Designing a minibinder for FliJ

A tyrosine, flanked by leucines and charged side chains, marks a helical face of the flagellar protein FliJ from Bacillales. That face is the target of a 67-residue minibinder. All structures and binding outcomes here come from computational prediction, not from experiment.

Target sequence: MQYQFRFEKILTIKEIEKDEALNVYNQAVKRFEKAAEKLYELLKKKEDLEVYQSSRLVNGIPVQEIRHHQHFIHNLEKTIEHYQQIVMNARNHMNFQQEKLKEKNIEVKKFEIMKEKGLTNYAESVKQLEGKQMDDISIQHFMNRGN

Starting binder: MSSGLLSQLEGMSEKEARRFLQAQIRRARRTAKSEEEFFRRAEKLINIFAAFAVVRRRRRRRRRRRR

Structure prediction before any mutation:
Amino acid sequence: MQYQFRFEKILTIKEIEKDEALNVYNQAVKRFEKAAEKLYELLKKKEDLEVYQSSRLVNGIPVQEIRHHQHFIHNLEKTIEHYQQIVMNARNHMNFQQEKLKEKNIEVKKFEIMKEKGLTNYAESVKQLEGKQMDDISIQHFMNRGN
Amino acid sequence: MSSGLLSQLEGMSEKEARRFLQAQIRRARRTAKSEEEFFRRAEKLINIFAAFAVVRRRRRRRRRRRR
């Protein structure tokens, strides 16, 4: 109760701003992960289809089947390119929000360090005052004993 | 688009996958005809690797939580 940090209200405000930035960052991470998962699914689907087509070609297949598979893979490639862009945008947004969060953490850290140092100085001042009080008592006893 | 990229990554440790990505980026730098093509190819590679990492992390998380 005896130590009061001079900038306590400011520290509280900075902590709130950091928590808000953290929440925005977490939402950006979830958006990125969802998009990335979809991109992976699409890429895997394309790989599986290419393996399947290769195995079918060994056995000789009708020209219409080859054309159908090529058309399907082409459309899949267009969807993959679309999600490549979505993932890139989500990653850039997430990185931007991460930098904003880092800025807020630095602000909070500055005030936390100031508060910690102030508490250490206060505790040392109290310890020195207690030692001086004991020294005064000892001097008083010494003077009384000389009587 | 290089076929089998995800299959190759599935067999790799995280250290191996990072080295593989770095090698693919270096290859893109050597073979790209312009800086624009290099950055475009590098961005796509990074996205693919990021997508793989997200899925791998989620699979580990599901296994640790037990079903």

The binder makes contact mainly through its first and third helices. Each mutant is built on and compared with the baseline, the best design so far.

1. Q: Binder N47, in helix 3, hydrogen-bonds to target Q84 and R91 and rests against V87, while binder R56 has no steady contact. Are N47T and R56H together predicted to weaken or strengthen binding? A: Weaken it, so the baseline stays. T47 lies against target Q84 and V87 without the hydrogen bonds, H56 makes no steady contact, and binder K44 loses target E81 and Q84. The lost polar contacts may matter, but neither substitution is tested alone.

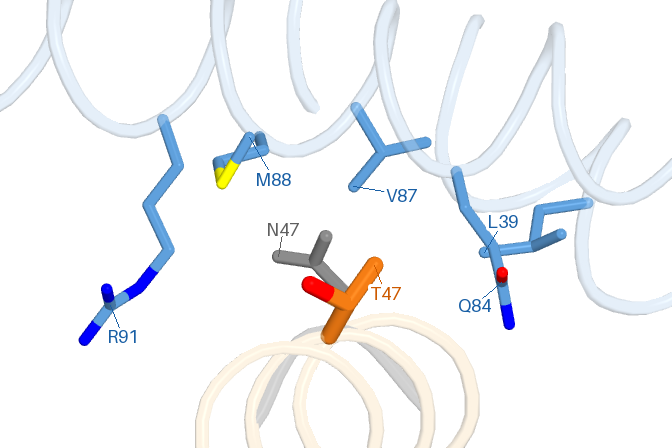
Binder N47T near target Q84, V87 and R91, with the old side chain gray, the new one orange and target residues blue. Throughout, dashed lines are the polar contacts of just the one model drawn; some don't hold up in repeat predictions, and the text doesn't count them.

2. Q: In helix 3, binder A50 touches target F32, and binder F52 grazes target Y40. With A50D and F52W, would the modelled complex be more or less stable? A: More stable, and this mutant becomes the baseline. D50 keeps F32 and adds a salt bridge to target R91, while W52 still only brushes Y40. Binder A51 trades target A36 for L39. The new charge pair is the likeliest explanation, though the tryptophan may contribute.

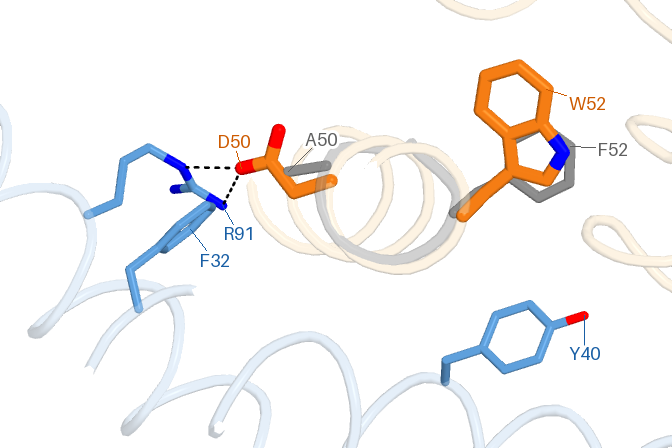
Binder A50D and F52W with target F32, Y40 and R91.

3. Q: Binder V55, in helix 3, sits against target E37 and Y40. Would you expect V55I to help the binder engage the target? A: No, it should hinder engagement, and it is dropped. I55 touches the same residues, but binder A51 loses target L39. The extra carbon may hold the helix slightly away from the surface.

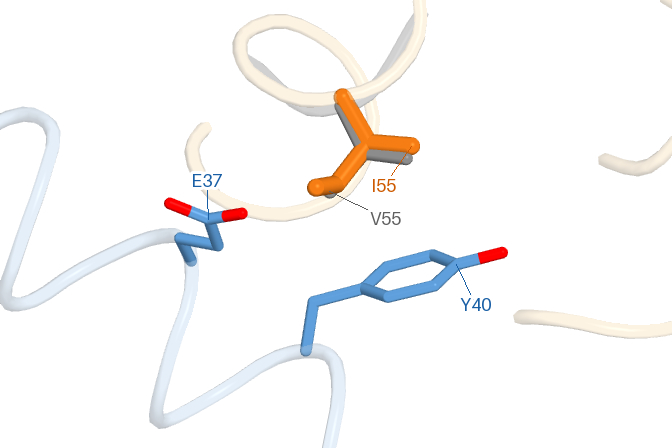
Binder V55I beside target E37 and Y40.

4. Q: Binder S7, in helix 1, hydrogen-bonds to target E47 through both backbone and side chain. Binder S2, in a loop, and E35, in helix 3, have no steady contacts. Do S2T, S7P and E35P weaken or strengthen predicted binding? A: They weaken it greatly and are discarded. No reliable bound arrangement emerges. Proline lacks a backbone NH, so it could disrupt both the bonding to E47 and helix 3, but the blame cannot be apportioned.

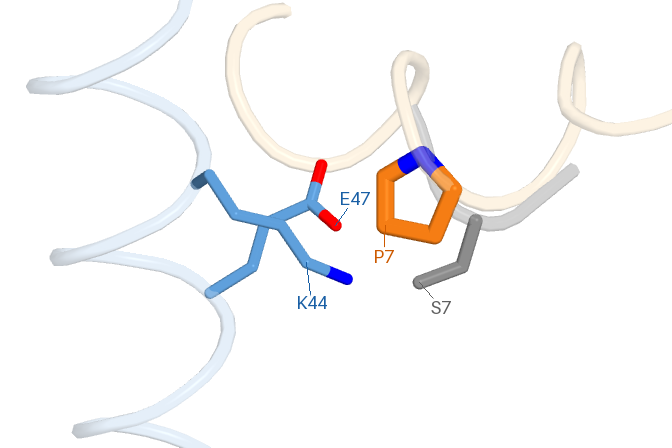
Binder S7P, overlaid on the earlier design's pose, with target K44 and E47.

5. Q: In helix 1, the backbones of binder L5 and L6 hydrogen-bond to target E47, and L6 nestles among target Y40, L43, K44 and E47. Would L5V and L6E make the computed complex more or less stable? A: Far less stable, so the baseline stands. The binder's placement becomes too uncertain to read contacts. Glutamate is probably a poor fit for a largely nonpolar niche beside acidic E47, although L5V may share responsibility.

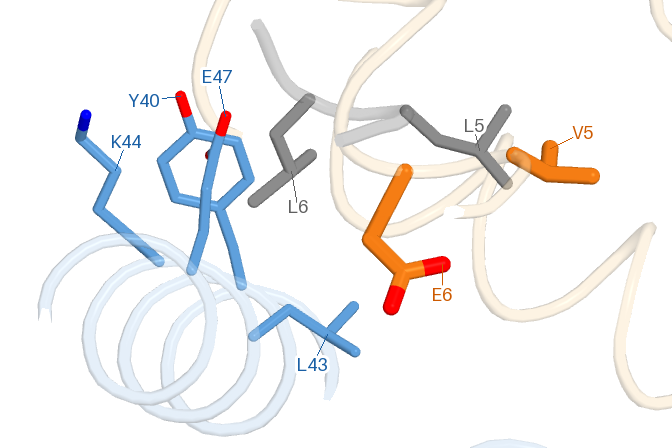
Binder L6E and L5V with target Y40, L43, K44 and E47.

6. Q: Binder S7 still holds target E47 by backbone and side chain. Would you expect S7K to help engagement? A: No, predicted engagement seems about unchanged, and serine is retained. K7 keeps the backbone hydrogen bond, loses the side-chain one and forms no salt bridge. This suggests the backbone does the more important work here.

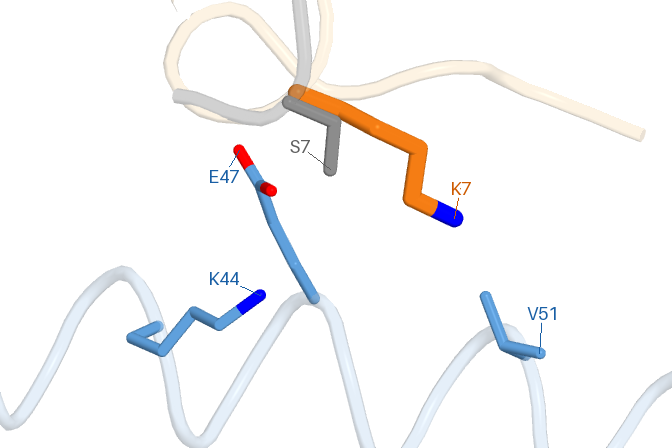
Binder S7K near target K44, E47 and V51.

7. Q: Along helix 3, binder E43 leans on target M88, binder D50 meets target F32 and R91, and binder V55 touches target E37 and Y40. Are E43D, D50E and V55A predicted to weaken or strengthen binding? A: Weaken it severely, and none is kept. There is no dependable pose to inspect. Every charge is preserved while side-chain lengths change, so reach and fit may be at fault, though no single cause is isolated.

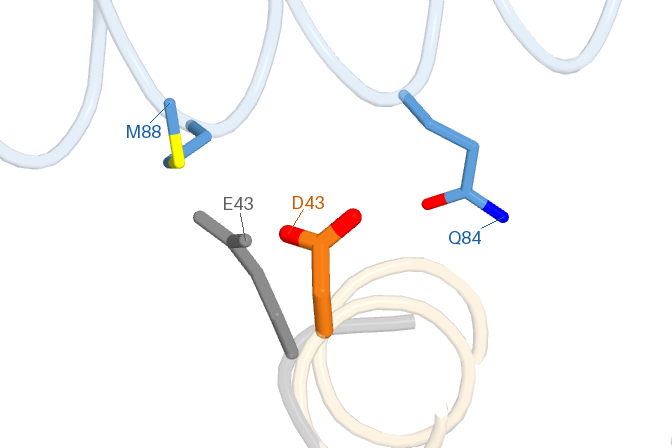
Binder E43D, overlaid on the earlier design's pose, with target Q84 and M88.

8. Q: Binder I46, in helix 3, makes only glancing contact with target R91. If I46Q went in, would the modelled complex be more or less stable? A: More stable, giving a new baseline. Q46 settles against R91, and binder E43 gains a salt bridge to that arginine. A flexible polar side chain plausibly suits this charged neighborhood better than a branched hydrocarbon.

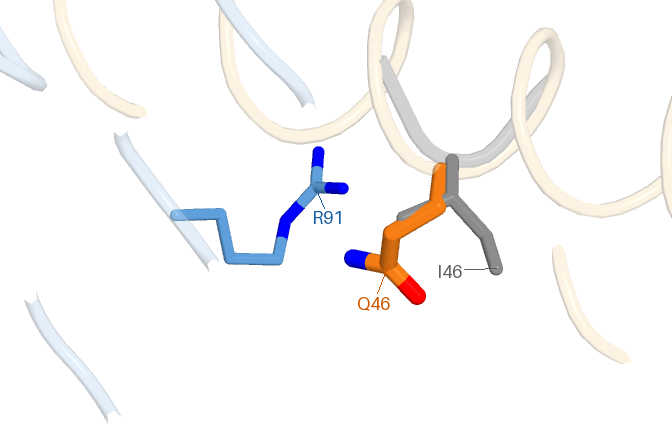
Binder I46Q beside target R91.

9. Q: Binder A51, in helix 3, fits against target L39 and Y40. Would you expect A51F to help engagement? A: No, it should hinder it greatly, and alanine stays. The binder shifts, with F51 meeting target A36, L39 and V87. Binder S7 and E10 gain contacts with target K44, and binder W52 with Y40, but binder E43 loses target M88 and R91, and binder K44 loses target E81. The ring seems too large to let the helix seat as before.

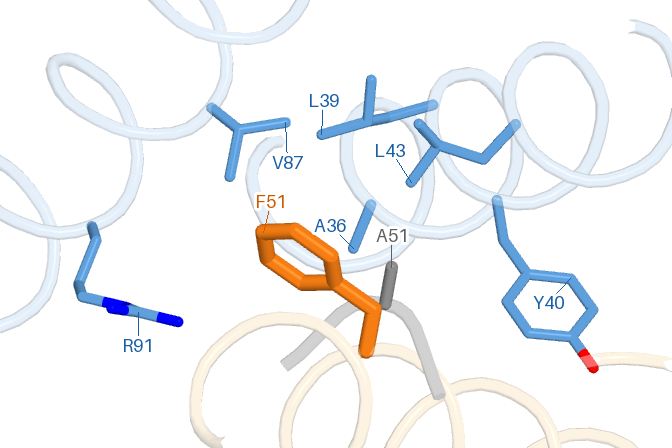
Binder A51F among target A36, L39, Y40, L43, V87 and R91.

10. Q: Binder V54, in helix 3, lies against target E33 and A36. Does V54E weaken or strengthen computed binding? A: It weakens it sharply and is rejected. E54 loses A36 and brings its negative charge close to that of E33. Repulsion and lost nonpolar contact are the probable causes.

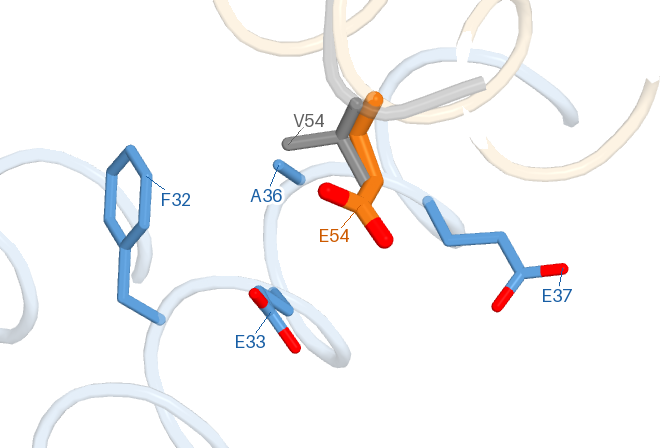
Binder V54E with target F32, E33, A36 and E37.

11. Q: Binder D50 touches target F32 and pairs with R91, while binder V55 rests on target E37 and Y40. With D50E and V55L, would the predicted complex be more or less stable? A: Much less stable, so both are dropped. E50 keeps F32 and the salt bridge and also lies against R91, and L55 keeps valine's partners. Binder W52 gains target Y40, and binder A51 moves from target L39 to A36. The larger side chains may reseat the helix, but these contacts do not explain so large a loss.

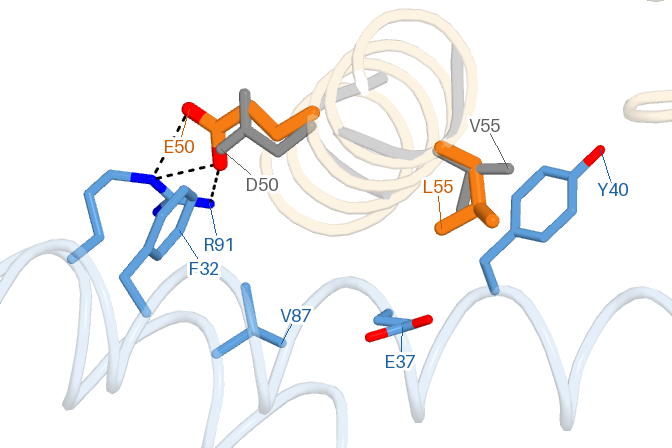
Binder D50E and V55L with target F32, E37, Y40, V87 and R91.

12. Q: Binder L6 sits among target Y40, L43, K44 and E47. The binder's own K44, in helix 3, pairs with target E81 and touches Q84, and its D50 meets target F32 and R91. Would you expect L6M, K44R and D50Y to help engagement? A: No, they should hinder it, and the baseline holds. M6 loses target K44, R44 keeps lysine's contacts, and Y50 touches F32 and R91 without a salt bridge. Binder A51 gains target A36. Either the missing charge pair or the reduced packing at position 6 could be responsible.

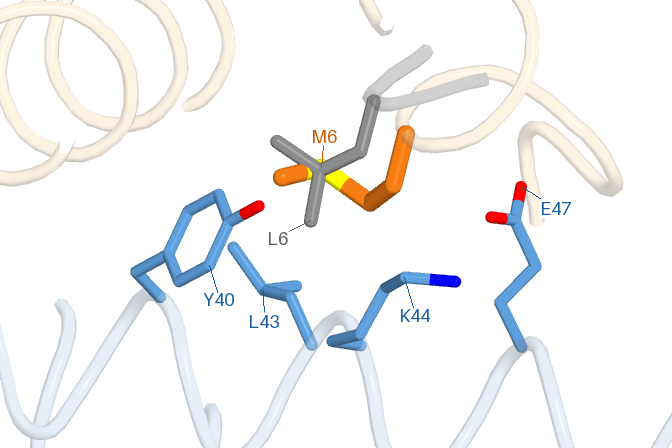
Binder L6M among target Y40, L43, K44 and E47.

13. Q: Binder S13, in a loop, and R65, late in helix 3, have no steady contacts. Binder N47 hydrogen-bonds to target Q84 and R91 and touches V87. Are S13T, N47T and R65G predicted to weaken or strengthen binding? A: Strengthen it, and all three enter the baseline. T47 hydrogen-bonds to Q84 and lies against target Q84, V87 and M88, though binder E43 loses its bridge to R91. T13 and G65 make no steady contact. Threonine's hydroxyl and methyl may suit this mixed surface, but N47T also appears in the weaker mutant 1, so the surrounding sequence or the accompanying substitutions must matter.

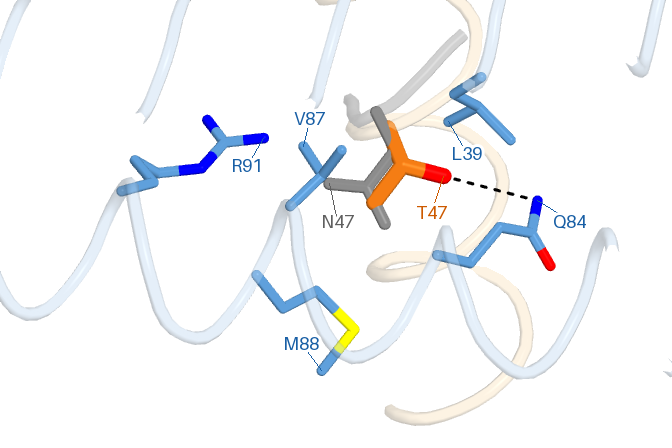
Binder N47T with target L39, Q84, V87, M88 and R91.

14. Q: Binder S7 hydrogen-bonds to target E47, and binder Q46 rests against target R91. Would S7P and Q46I leave the modelled complex more or less stable? A: Less stable, so neither is adopted. P7 touches E47 without hydrogen bonding, binder L5 and L6 lose their backbone bonds to it, and L6 loses target K44. I46 contacts target M88 and R91. Proline probably unsettles helix 1, and Q46I reverses an earlier gain, so both may contribute.

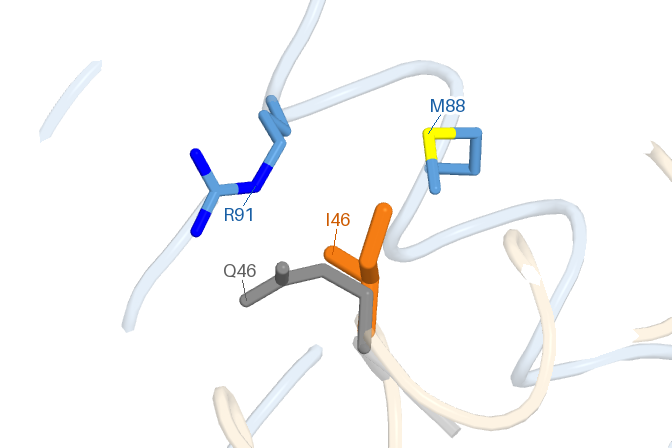
Binder Q46I beside target M88 and R91.

15. Q: Binder R60, in helix 3, has no steady contact with the target. Would you expect R60E to help engagement? A: No, computed engagement stays about level, and arginine remains. E60 makes no steady contact either, which probably explains why reversing the charge matters so little.

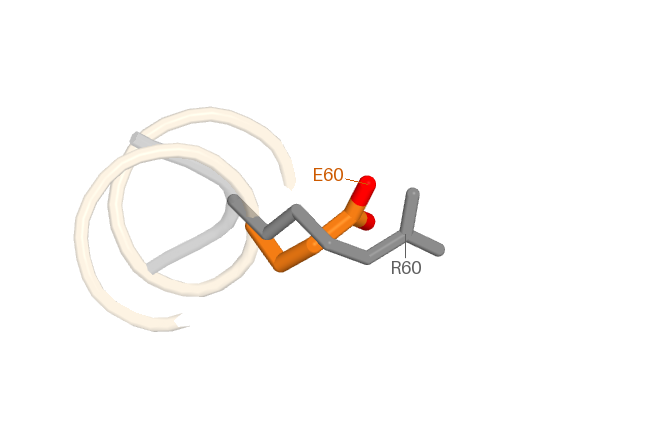
Binder R60E, with no target residue close enough to draw.

16. Q: Binder E10, in a loop, just brushes target Y40, while binder A51 fits against target L39 and Y40. Do E10Y and A51L weaken or strengthen predicted binding? A: They weaken it greatly and are discarded. Y10 finds no steady partner, L51 meets target A36 and L39, and the binder shifts. Binder S7, W52 and R59 gain target K44, Y40 and E37, respectively, while binder E43, K44 and Q46 lose target M88, Q84 and R91. The resemblance to A51F points to crowding at position 51, though E10Y cannot be excluded.

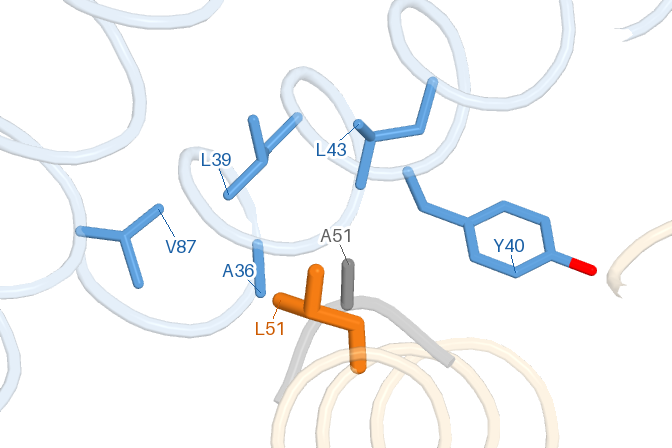
Binder A51L among target A36, L39, Y40, L43 and V87.

The best design is mutant 13, which carries S13T, I46Q, N47T, A50D, F52W and R65G. Its predicted binding is far better than that of the starting binder, and its interface is modelled with confidence.

Final binder: MSSGLLSQLEGMTEKEARRFLQAQIRRARRTAKSEEEFFRRAEKLQTIFDAWAVVRRRRRRRRRGRR

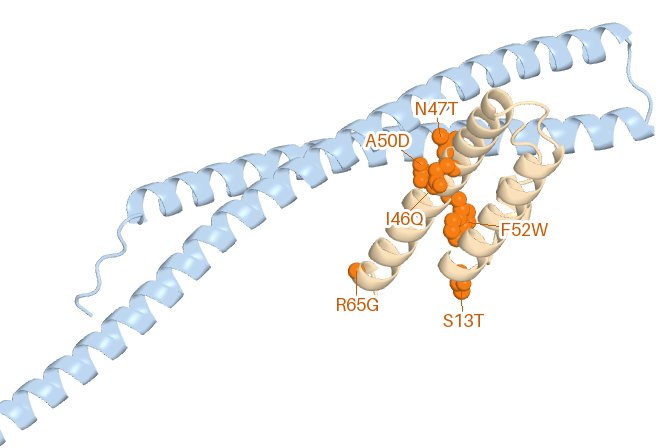
The final complex, with the target pale blue, the binder pale orange and side chains that differ from the start as orange spheres.

The predictions favor a binder whose helix 1 offers backbone hydrogen bonds from positions 5 to 7 to target E47, with leucine at 6 against target Y40 and L43. Along helix 3, they favor compact nonpolar residues: alanine at 51 against target L39 and Y40, and valines at 54 and 55 over the stretch from target F32 to Y40. Binder I48 covers target L43, and binder R58 pairs with target E33 and E37.

Around target R91, the preferred chemistry is polar, with glutamine at binder position 46 and, on less direct evidence, aspartate at 50. Threonine at 47 fits target Q84, V87 and M88 in the final sequence, supported by binder E43 against M88 and binder K44 against Q84. The clearest things to avoid are bulk at 51, an acid at 54 and a larger residue at 55. Mutants with several substitutions also argue against proline at 7, an acid at 6 and replacing the aspartate at 50.